# Reading a helical binder against SKIP34, one substitution at a time

The target is protein SKIP34 from the Orobanchaceae, a family made up mostly of parasitic plants. The sequence used here may be only one domain of it.

Target sequence: MCYGQRLPSLEDVVEIRVAENENTAVAENLRDRIAETEVRLERARAREAEMSRRLDQMKKFVNVMEILETYLRRRYKEQQDHLVQLYSSPPSVLVTSKEL

The site is helical, running from Glu48 to Leu83. It mixes greasy residues (Leu55, Met58, Phe61, Met65, Leu72) with charged ones (Lys59, Glu66, Glu69, Arg73), and ends in a more polar stretch around Tyr76 and Gln79.

Everything below is computed: no lab has tested these proteins, and each verdict rests on how a structure prediction model rates the interface.

## The binder's long first helix

The binder is a 79-residue miniprotein.

Starting design: SAEAVEELRELVEEALEIFRRIRRLAIAILRNSPGSSPELERFAQGGFDRMEAVFEEVIRELERLKRRLERRERLRRRQ

Modelled complex:
Amino acid sequence: MCYGQRLPSLEDVVEIRVAENENTAVAENLRDRIAETEVRLERARAREAEMSRRLDQMKKFVNVMEILETYLRRRYKEQQDHLVQLYSSPPSVLVTSKEL
Amino acid sequence: SAEAVEELRELVEEALEIFRRIRRLAIAILRNSPGSSPELERFAQGGFDRMEAVFEEVIRELERLKRRLERRERLRRRQ
Repeated sequence: MCYGQRLPSLEDVVEIRVAENENTAVAENLRDRIAETEVRLERARAREAEMSRRLDQMKKFVNVMEILETYLRRRYKEQQDHLVQLYSSPPSVLVTSKEL
Repeated sequence: SAEAVEELRELVEEALEIFRRIRRLAIAILRNSPGSSPELERFAQGGFDRMEAVFEEVIRELERLKRRLERRERLRRRQ
């Protein structure tokens, strides 16, 4: 008659202890992986924030350069207009220098 | 990220094109100015050459960085 009633043997106790140790090791390994992942995420967030700051600074720099270009185009046009007025009323010497 | 580096590279390229237009305007203004000389123009061109070289080096560095980040991303996905 086999009731399946069996006192725990030394082998049974060892198997239970091994399983408990393996579960503890798995939990500790998972906790270590989570901690490592959190450090990597924090570092990635810091790098992303620095890149975002550099992008913003570069956009502002481009805007300043566009303003400077606009100013220089106006200055060049004023200079050209001034030169045209000076040369649109040529002195008589220039007219005589075009002789044969 | 590689995408953010590419966006930064594109902004620096845009700045370089604007700089080249600014450079041409500045030299044209100088040439038309009283008191201009070939020596003054050469000095100005040297300064602009050095500034342009900085833009170009920054662009090359960003291209290299983008390629490194893309390689790192491919290796990470395969592992």

Its first helix makes most of the modelled contacts, and Phe55 on the second helix adds another. Each candidate below changes the running best, which at first is this starting design.

What if valine 12 becomes leucine, isoleucine 22 methionine and asparagine 32 valine? The modelled interface deteriorates sharply, and the running best stays. Val12 touches the target's Met58, Ile22 sits among Met65, Leu68, Glu69 and Leu72, and Asn32, at the helix's end, only grazes Tyr76 to Leu83. The candidate has no reliable predicted placement, so its new contacts can't be read. These are modest changes in side chain, and the old contacts don't explain so large a drop.

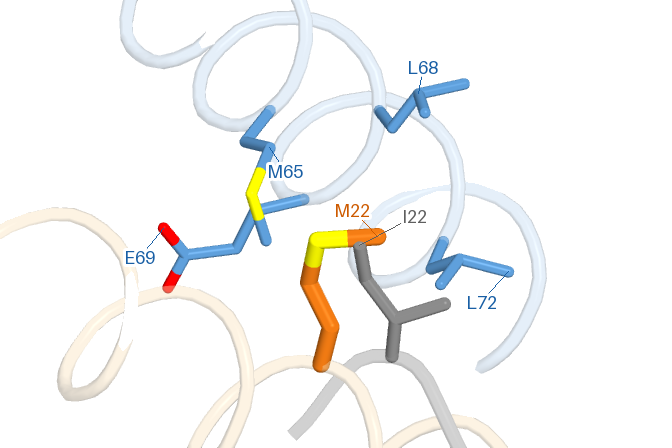
Isoleucine 22 to methionine near the target's Met65, Leu68, Glu69 and Leu72, with the old side chain gray, the new one orange and the target blue. In every panel, a dashed line is a polar contact in that particular model; the text counts only contacts that most of the models share.

What happens with alanine 28 to glutamate, isoleucine 29 to glutamine and asparagine 32 to serine? Again the modelled interface deteriorates by a wide margin, and the candidate is dropped. Ala28 rests against Tyr76; Ile29 meets Leu72, Tyr76 and Gln79, and its backbone hydrogen-bonds to Gln79. The model finds no dependable pose for the replacements. Polar glutamine is probably a poorer partner for Leu72 than isoleucine.

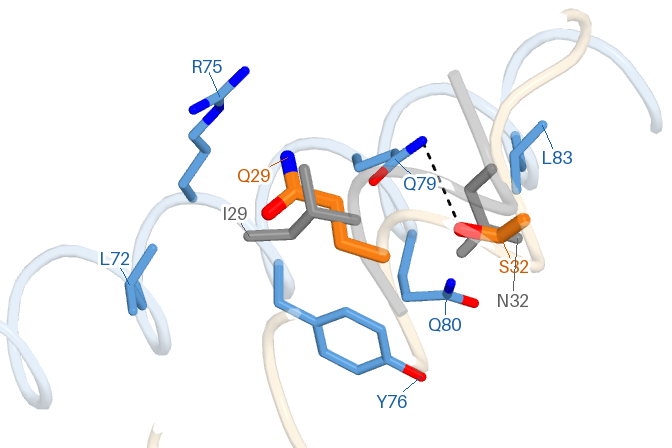
Isoleucine 29 to glutamine and asparagine 32 to serine near the target's Leu72, Tyr76, Gln79 and Leu83.

Can the helix take leucine 11 to isoleucine, isoleucine 22 to arginine, leucine 25 to methionine and asparagine 32 to glutamate? The modelled interface deteriorates badly, and the running best is unchanged. Leu11 covers Met58 and Lys59, while Leu25 lies against Leu72, Arg73 and Tyr76. No trustworthy docking emerges for the candidate. One likely problem is Arg22, which would bring a charge in among Met65, Leu68 and Leu72.

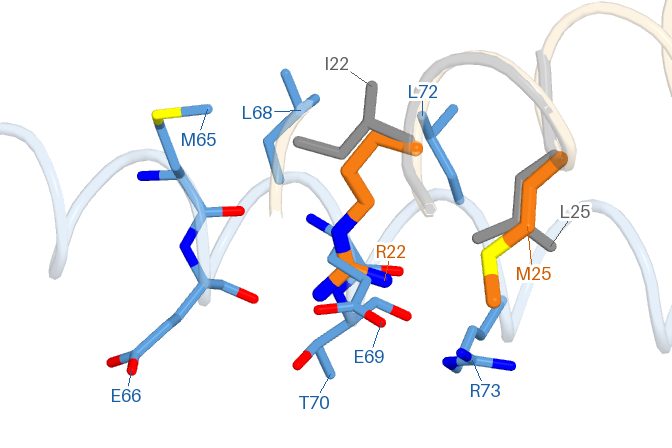
Isoleucine 22 to arginine and leucine 25 to methionine, laid onto the earlier design's pose, near the target's Met65, Leu68, Glu69 and Leu72.

How does the design respond to leucine 8 to phenylalanine, alanine 15 to serine, arginine 21 to leucine and leucine 25 to tyrosine? Its modelled interface is far worse, so nothing is carried forward. This time the pose is readable. Phe8 keeps Leu8's contacts with Arg54, Leu55 and Met58, and Tyr25 keeps those of Leu25. Ser15 touches Met65 instead of Phe61. Leu21 still meets Glu69 but cannot form the salt bridge that Arg21 made with it, a loss that may account for part of the decline.

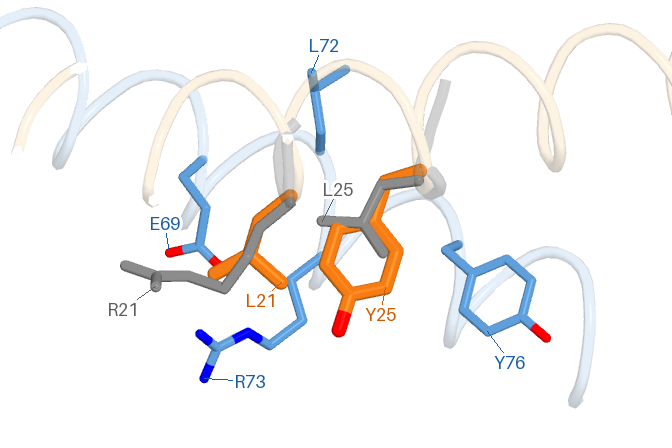
Leucine 25 to tyrosine and arginine 21 to leucine near the target's Glu69, Leu72, Arg73 and Tyr76.

## Small residues, and the second helix

What do alanine 4 to glycine, alanine 28 to glycine and leucine 65 to glutamate do together? The modelled interface improves, and this candidate becomes the running best. Gly4, near the helix's start, only brushes Met51 and Leu55, where Ala4 sat firmly on Met51. Gly28 likewise touches Tyr76 and Gln79 only lightly. Position 65, on the second helix, has no lasting target contact before or after. Unchanged Asn32, however, gains a backbone hydrogen bond to Gln79 and closer contact with Gln79 and Leu83. That may help, but the three substitutions cannot be told apart.

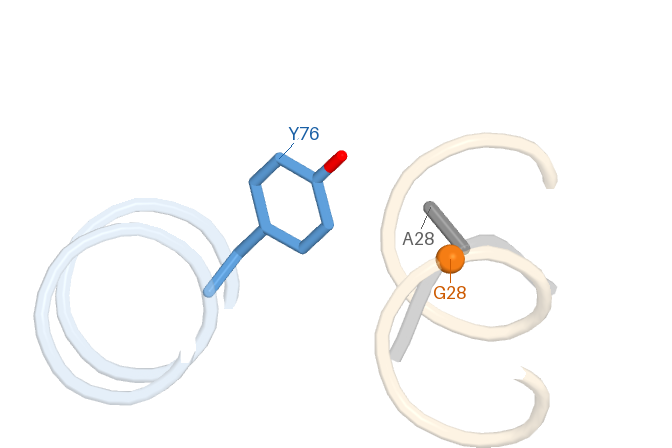
Alanine 28 to glycine beside the target's Tyr76.

Would glutamate 7 to arginine, isoleucine 22 to glutamate, leucine 40 to alanine and phenylalanine 55 to leucine suit the new running best? The modelled interface deteriorates heavily, and the candidate is set aside. Glu7 touches Leu55 and forms a salt bridge with Lys59; Phe55, on the second helix, meets Phe61 and Met65; Leu40 has no steady contact. The new pose is too uncertain to interpret. Glu22 would put a negative charge among mainly hydrophobic neighbours, which plausibly hurts.

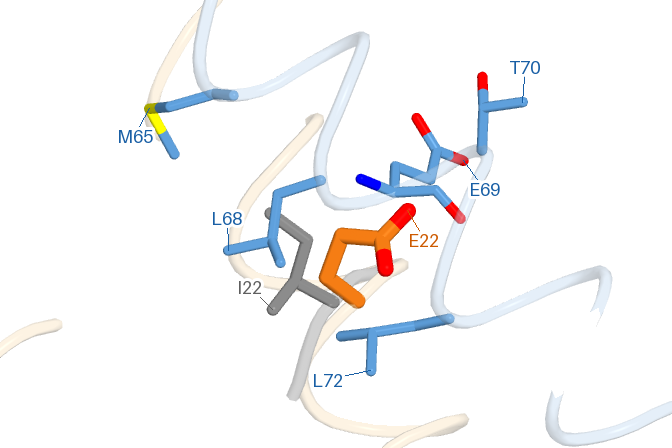
Isoleucine 22 to glutamate, laid onto the earlier design's pose, near the target's Met65, Leu68, Glu69 and Leu72.

## From the helix's start to Asn32

What follows from glycine 4 to phenylalanine, isoleucine 18 to alanine, asparagine 32 to serine and glycine 46 to serine? A much worse modelled interface, leaving the running best in place. Ile18, mid-helix, covers Met65 and Glu66; Gly46, on the second helix, has no steady contact. No replacement has a placement worth reading. Ala18 is smaller than isoleucine and probably covers less of Met65.

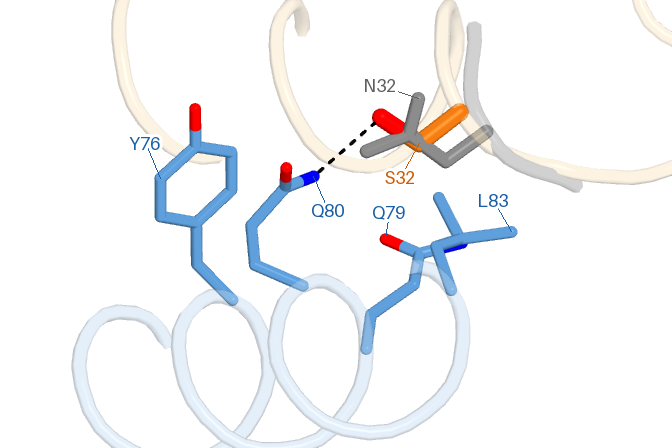
Asparagine 32 to serine near the target's Tyr76, Gln79, Gln80 and Leu83.

Could leucine 11 to isoleucine, glycine 28 to tryptophan and asparagine 32 to serine work as a set? The modelled interface deteriorates greatly, and the candidate goes no further. Ile11 still covers Met58 and Lys59, and Trp28 gains firm contact with Tyr76 and Gln79. Ser32, though, merely grazes Gln79 and lacks the backbone hydrogen bond. Elsewhere Leu8 gains Met51, but Glu7 loses its salt bridge with Lys59, Glu14 leaves Val62 and Ala15 leaves Phe61. Those losses may outweigh the tryptophan's extra contact.

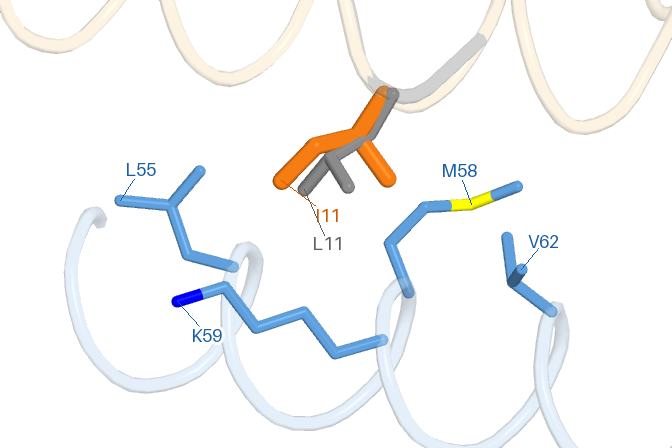
Leucine 11 to isoleucine near the target's Leu55, Met58, Lys59 and Val62.

What about leucine 11 to asparagine, arginine 21 to methionine and asparagine 32 to threonine? The modelled interface is again far worse, and the running best holds. The model settles on no clear pose, so only the old contacts can be discussed: Leu11 on Met58 and Lys59, Arg21 paired with Glu69, Asn32 on Gln79 and Leu83. Asn11 is polar, which likely suits Met58 less well than leucine does.

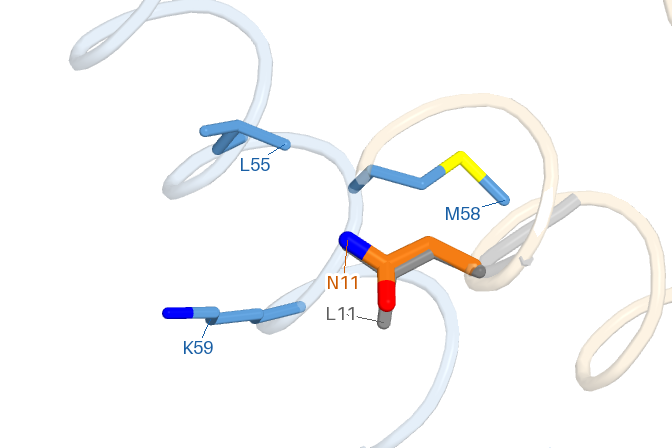
Leucine 11 to asparagine, laid onto the earlier design's pose, near the target's Leu55, Met58 and Lys59.

How do valine 5 to phenylalanine, arginine 21 to tyrosine, glycine 28 to histidine and asparagine 32 to leucine fare? The modelled interface deteriorates strongly, and the design reverts to the running best. Val5, near the helix's start, has only slight contact with Met51. With no convincing pose, the new side chains' contacts are unknown. Tyr21 lacks arginine's positive charge and so cannot replace its salt bridge with Glu69, a probable cost.

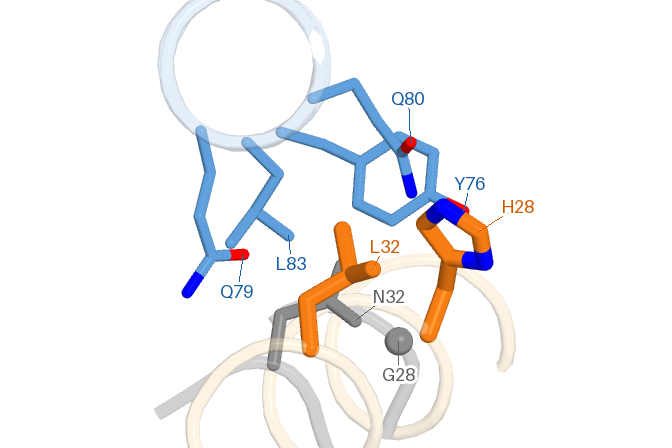
Asparagine 32 to leucine and glycine 28 to histidine, laid onto the earlier design's pose, near the target's Tyr76, Gln79, Gln80 and Leu83.

Do glutamate 7 to aspartate, leucine 11 to alanine and leucine 25 to alanine preserve the interface? It deteriorates markedly in the model, and the candidate is not kept. Asp7 retains the negative charge that faces Lys59, but the binding pose is no longer predicted with confidence. Alanine is much smaller than leucine, so positions 11 and 25 probably both lose hydrophobic contact.

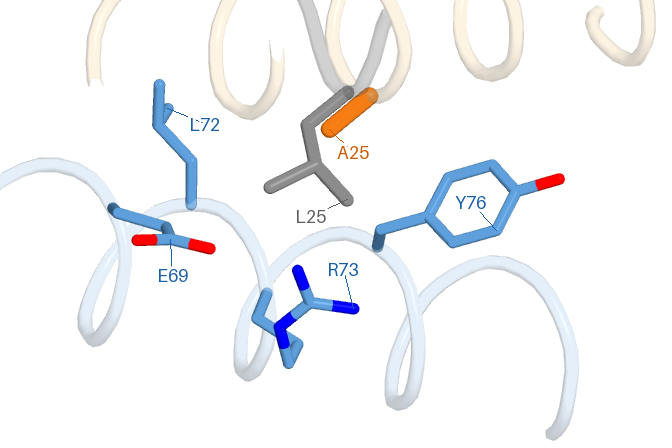
Leucine 25 to alanine, laid onto the earlier design's pose, near the target's Glu69, Leu72, Arg73 and Tyr76.

## The hydrophobic face and its far end

Can leucine 8 become tyrosine, isoleucine 18 leucine and phenylalanine 19 tyrosine? The modelled interface deteriorates, plainly but less severely than in the large declines above, and the running best remains. Tyr8 keeps Arg54, Leu55 and Met58 and adds Met51. Leu18 still covers Met65 and Glu66, and Tyr19 still meets Met65. Elsewhere Leu11 gains Val62 and Ile29 gains Arg75, while Glu14 loses Val62 and Ala15 loses Phe61. This mixed exchange doesn't clearly explain the result.

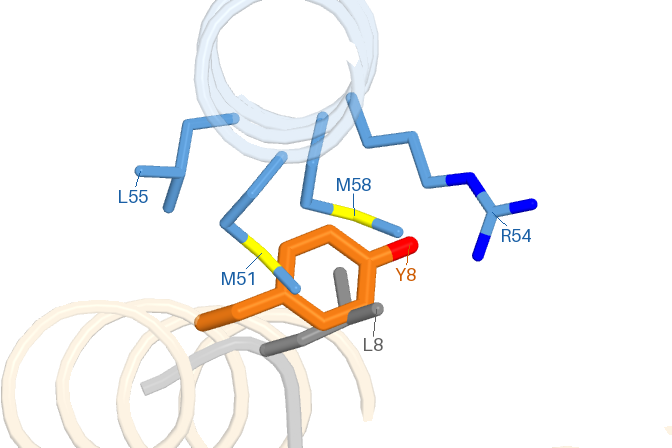
Leucine 8 to tyrosine near the target's Met51, Arg54, Leu55 and Met58.

What comes of isoleucine 18 to histidine, leucine 25 to aspartate and asparagine 32 to threonine? A far poorer modelled interface, and no change to the running best. Once more the model gives no firm placement. Asp25 would bring a negative charge to a spot where leucine meets Leu72 and Tyr76, a likely mismatch.

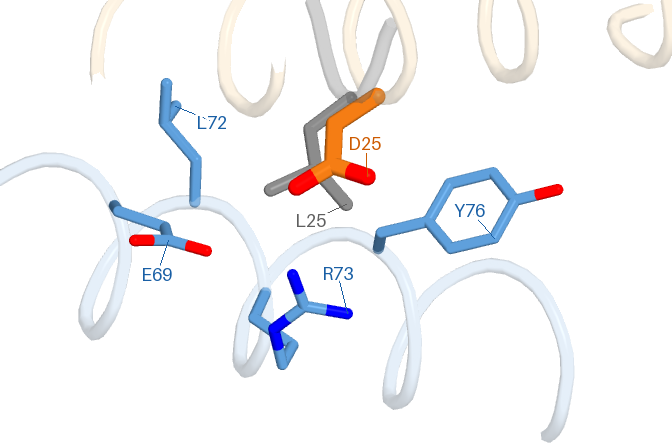
Leucine 25 to aspartate, laid onto the earlier design's pose, near the target's Glu69, Leu72, Arg73 and Tyr76.

And valine 5 to threonine, glutamate 7 to aspartate, leucine 25 to valine and asparagine 32 to arginine? The modelled interface deteriorates severely, so the candidate is passed over. Its pose is too unsure to show new contacts. Val25 remains hydrophobic but is smaller than leucine, and may reach less of Leu72, Arg73 and Tyr76.

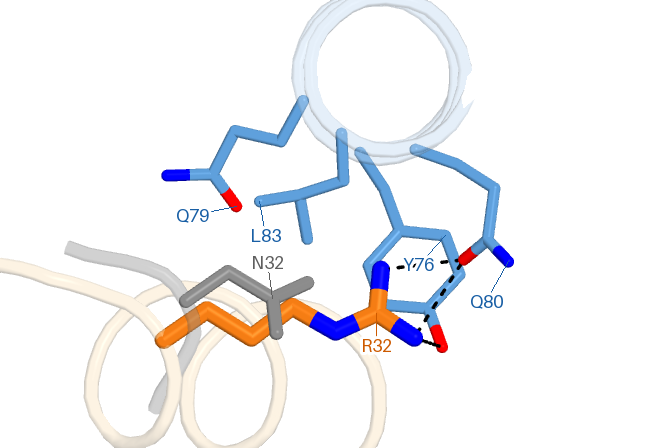
Asparagine 32 to arginine near the target's Tyr76, Gln79, Gln80 and Leu83.

What if leucine 11 becomes alanine, isoleucine 29 leucine and asparagine 32 arginine? The modelled interface is much worse, and the running best survives. Ala11 keeps Met58 but loses Lys59. Leu29 trades Leu72 and its backbone bond to Gln79 for contact with Arg75 and Gln79, keeping Tyr76. Arg32 hydrogen-bonds to Tyr76, but its own backbone bond to Gln79 is gone. Ser1 gains hydrogen bonds to Glu48 and Leu8 gains Met51, whereas Glu7 loses its salt bridge and Ser33 its hydrogen bond to Gln79. The lost polar links may outweigh the new ones.

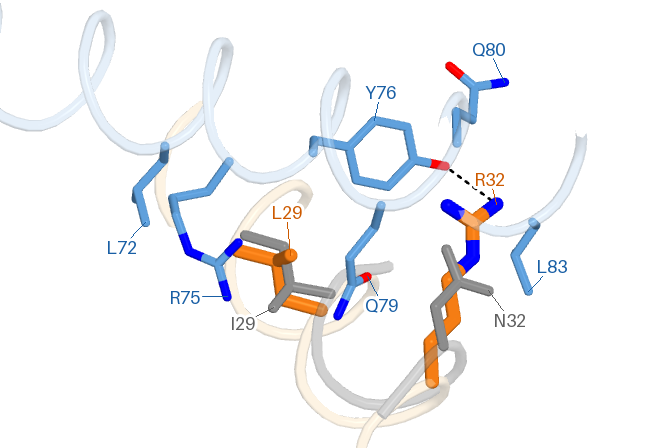
Isoleucine 29 to leucine and asparagine 32 to arginine near the target's Leu72, Arg75, Tyr76 and Gln79.

## The charged edge, and both ends of the helix

What do glutamate 3 to alanine, valine 5 to alanine, glutamate 14 to arginine and valine 54 to glycine bring? The modelled interface improves, and the candidate becomes the running best. Glu14, mid-helix, touches Val62 but lies close to Glu66, which is also negative. Arg14 keeps Val62 and forms a salt bridge with Glu66, a plausible source of the gain. Ala5 grazes Met51 as Val5 did, and positions 3 and 54 have no steady contact either way. Glu65 also gains a salt bridge with Arg54, while Phe19 loses Met65. The credit can't be divided with certainty.

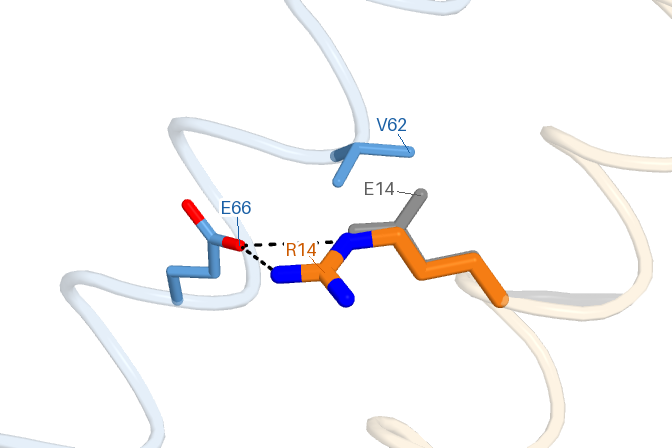
Glutamate 14 to arginine near the target's Val62 and Glu66.

Does leucine 8 to aspartate, with isoleucine 29 to glutamine and asparagine 32 to tyrosine, help this running best? The modelled interface deteriorates drastically, and the candidate is rejected. No secure pose is predicted. Asp8 would place a charge where leucine meets Leu55 and Met58, which probably disfavors the contact.

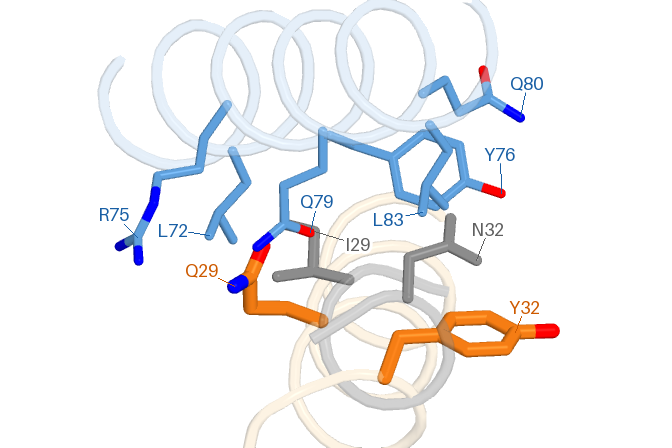
Isoleucine 29 to glutamine and asparagine 32 to tyrosine near the target's Leu72, Tyr76, Gln79 and Leu83.

The overall best is therefore the candidate carrying arginine 14, built on the earlier one with glycines 4 and 28 and glutamate 65. Its modelled interface is far better than the starting design's.

Final design: SAAGAEELRELVERALEIFRRIRRLAIGILRNSPGSSPELERFAQGGFDRMEAGFEEVIRELEREKRRLERRERLRRRQ

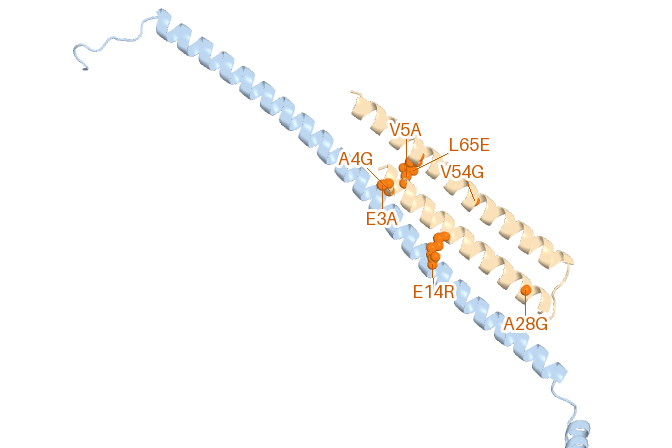
The whole final complex, target pale blue and binder pale orange, with the side chains that differ from the start as orange spheres.

## What this target wants from a binder

The predictions favor a long helix with a continuous hydrophobic face: leucine at 8, 11 and 25, and isoleucine at 18, 22 and 29, set against the target's greasy residues from Leu55 to Tyr76. Every candidate that changes one of these does worse, whether the newcomer is charged, polar, smaller or merely a different hydrophobic residue. All of them carry other substitutions too, so no single position is proven decisive.

Along the edges, the predictions favor matched charges: Glu7 with Lys59, Arg14 with Glu66, Arg21 with Glu69 and Glu65 with Arg54. Placing like charges together, as Glu14 and Glu66 did, looks best avoided. At the far end, asparagine 32 is the safest choice seen, since every candidate that replaces it declines, though never as a lone change. Glycine at 28 appears in both improvements, while glutamate, tryptophan and histidine there appear only in declines; here too, other substitutions came along.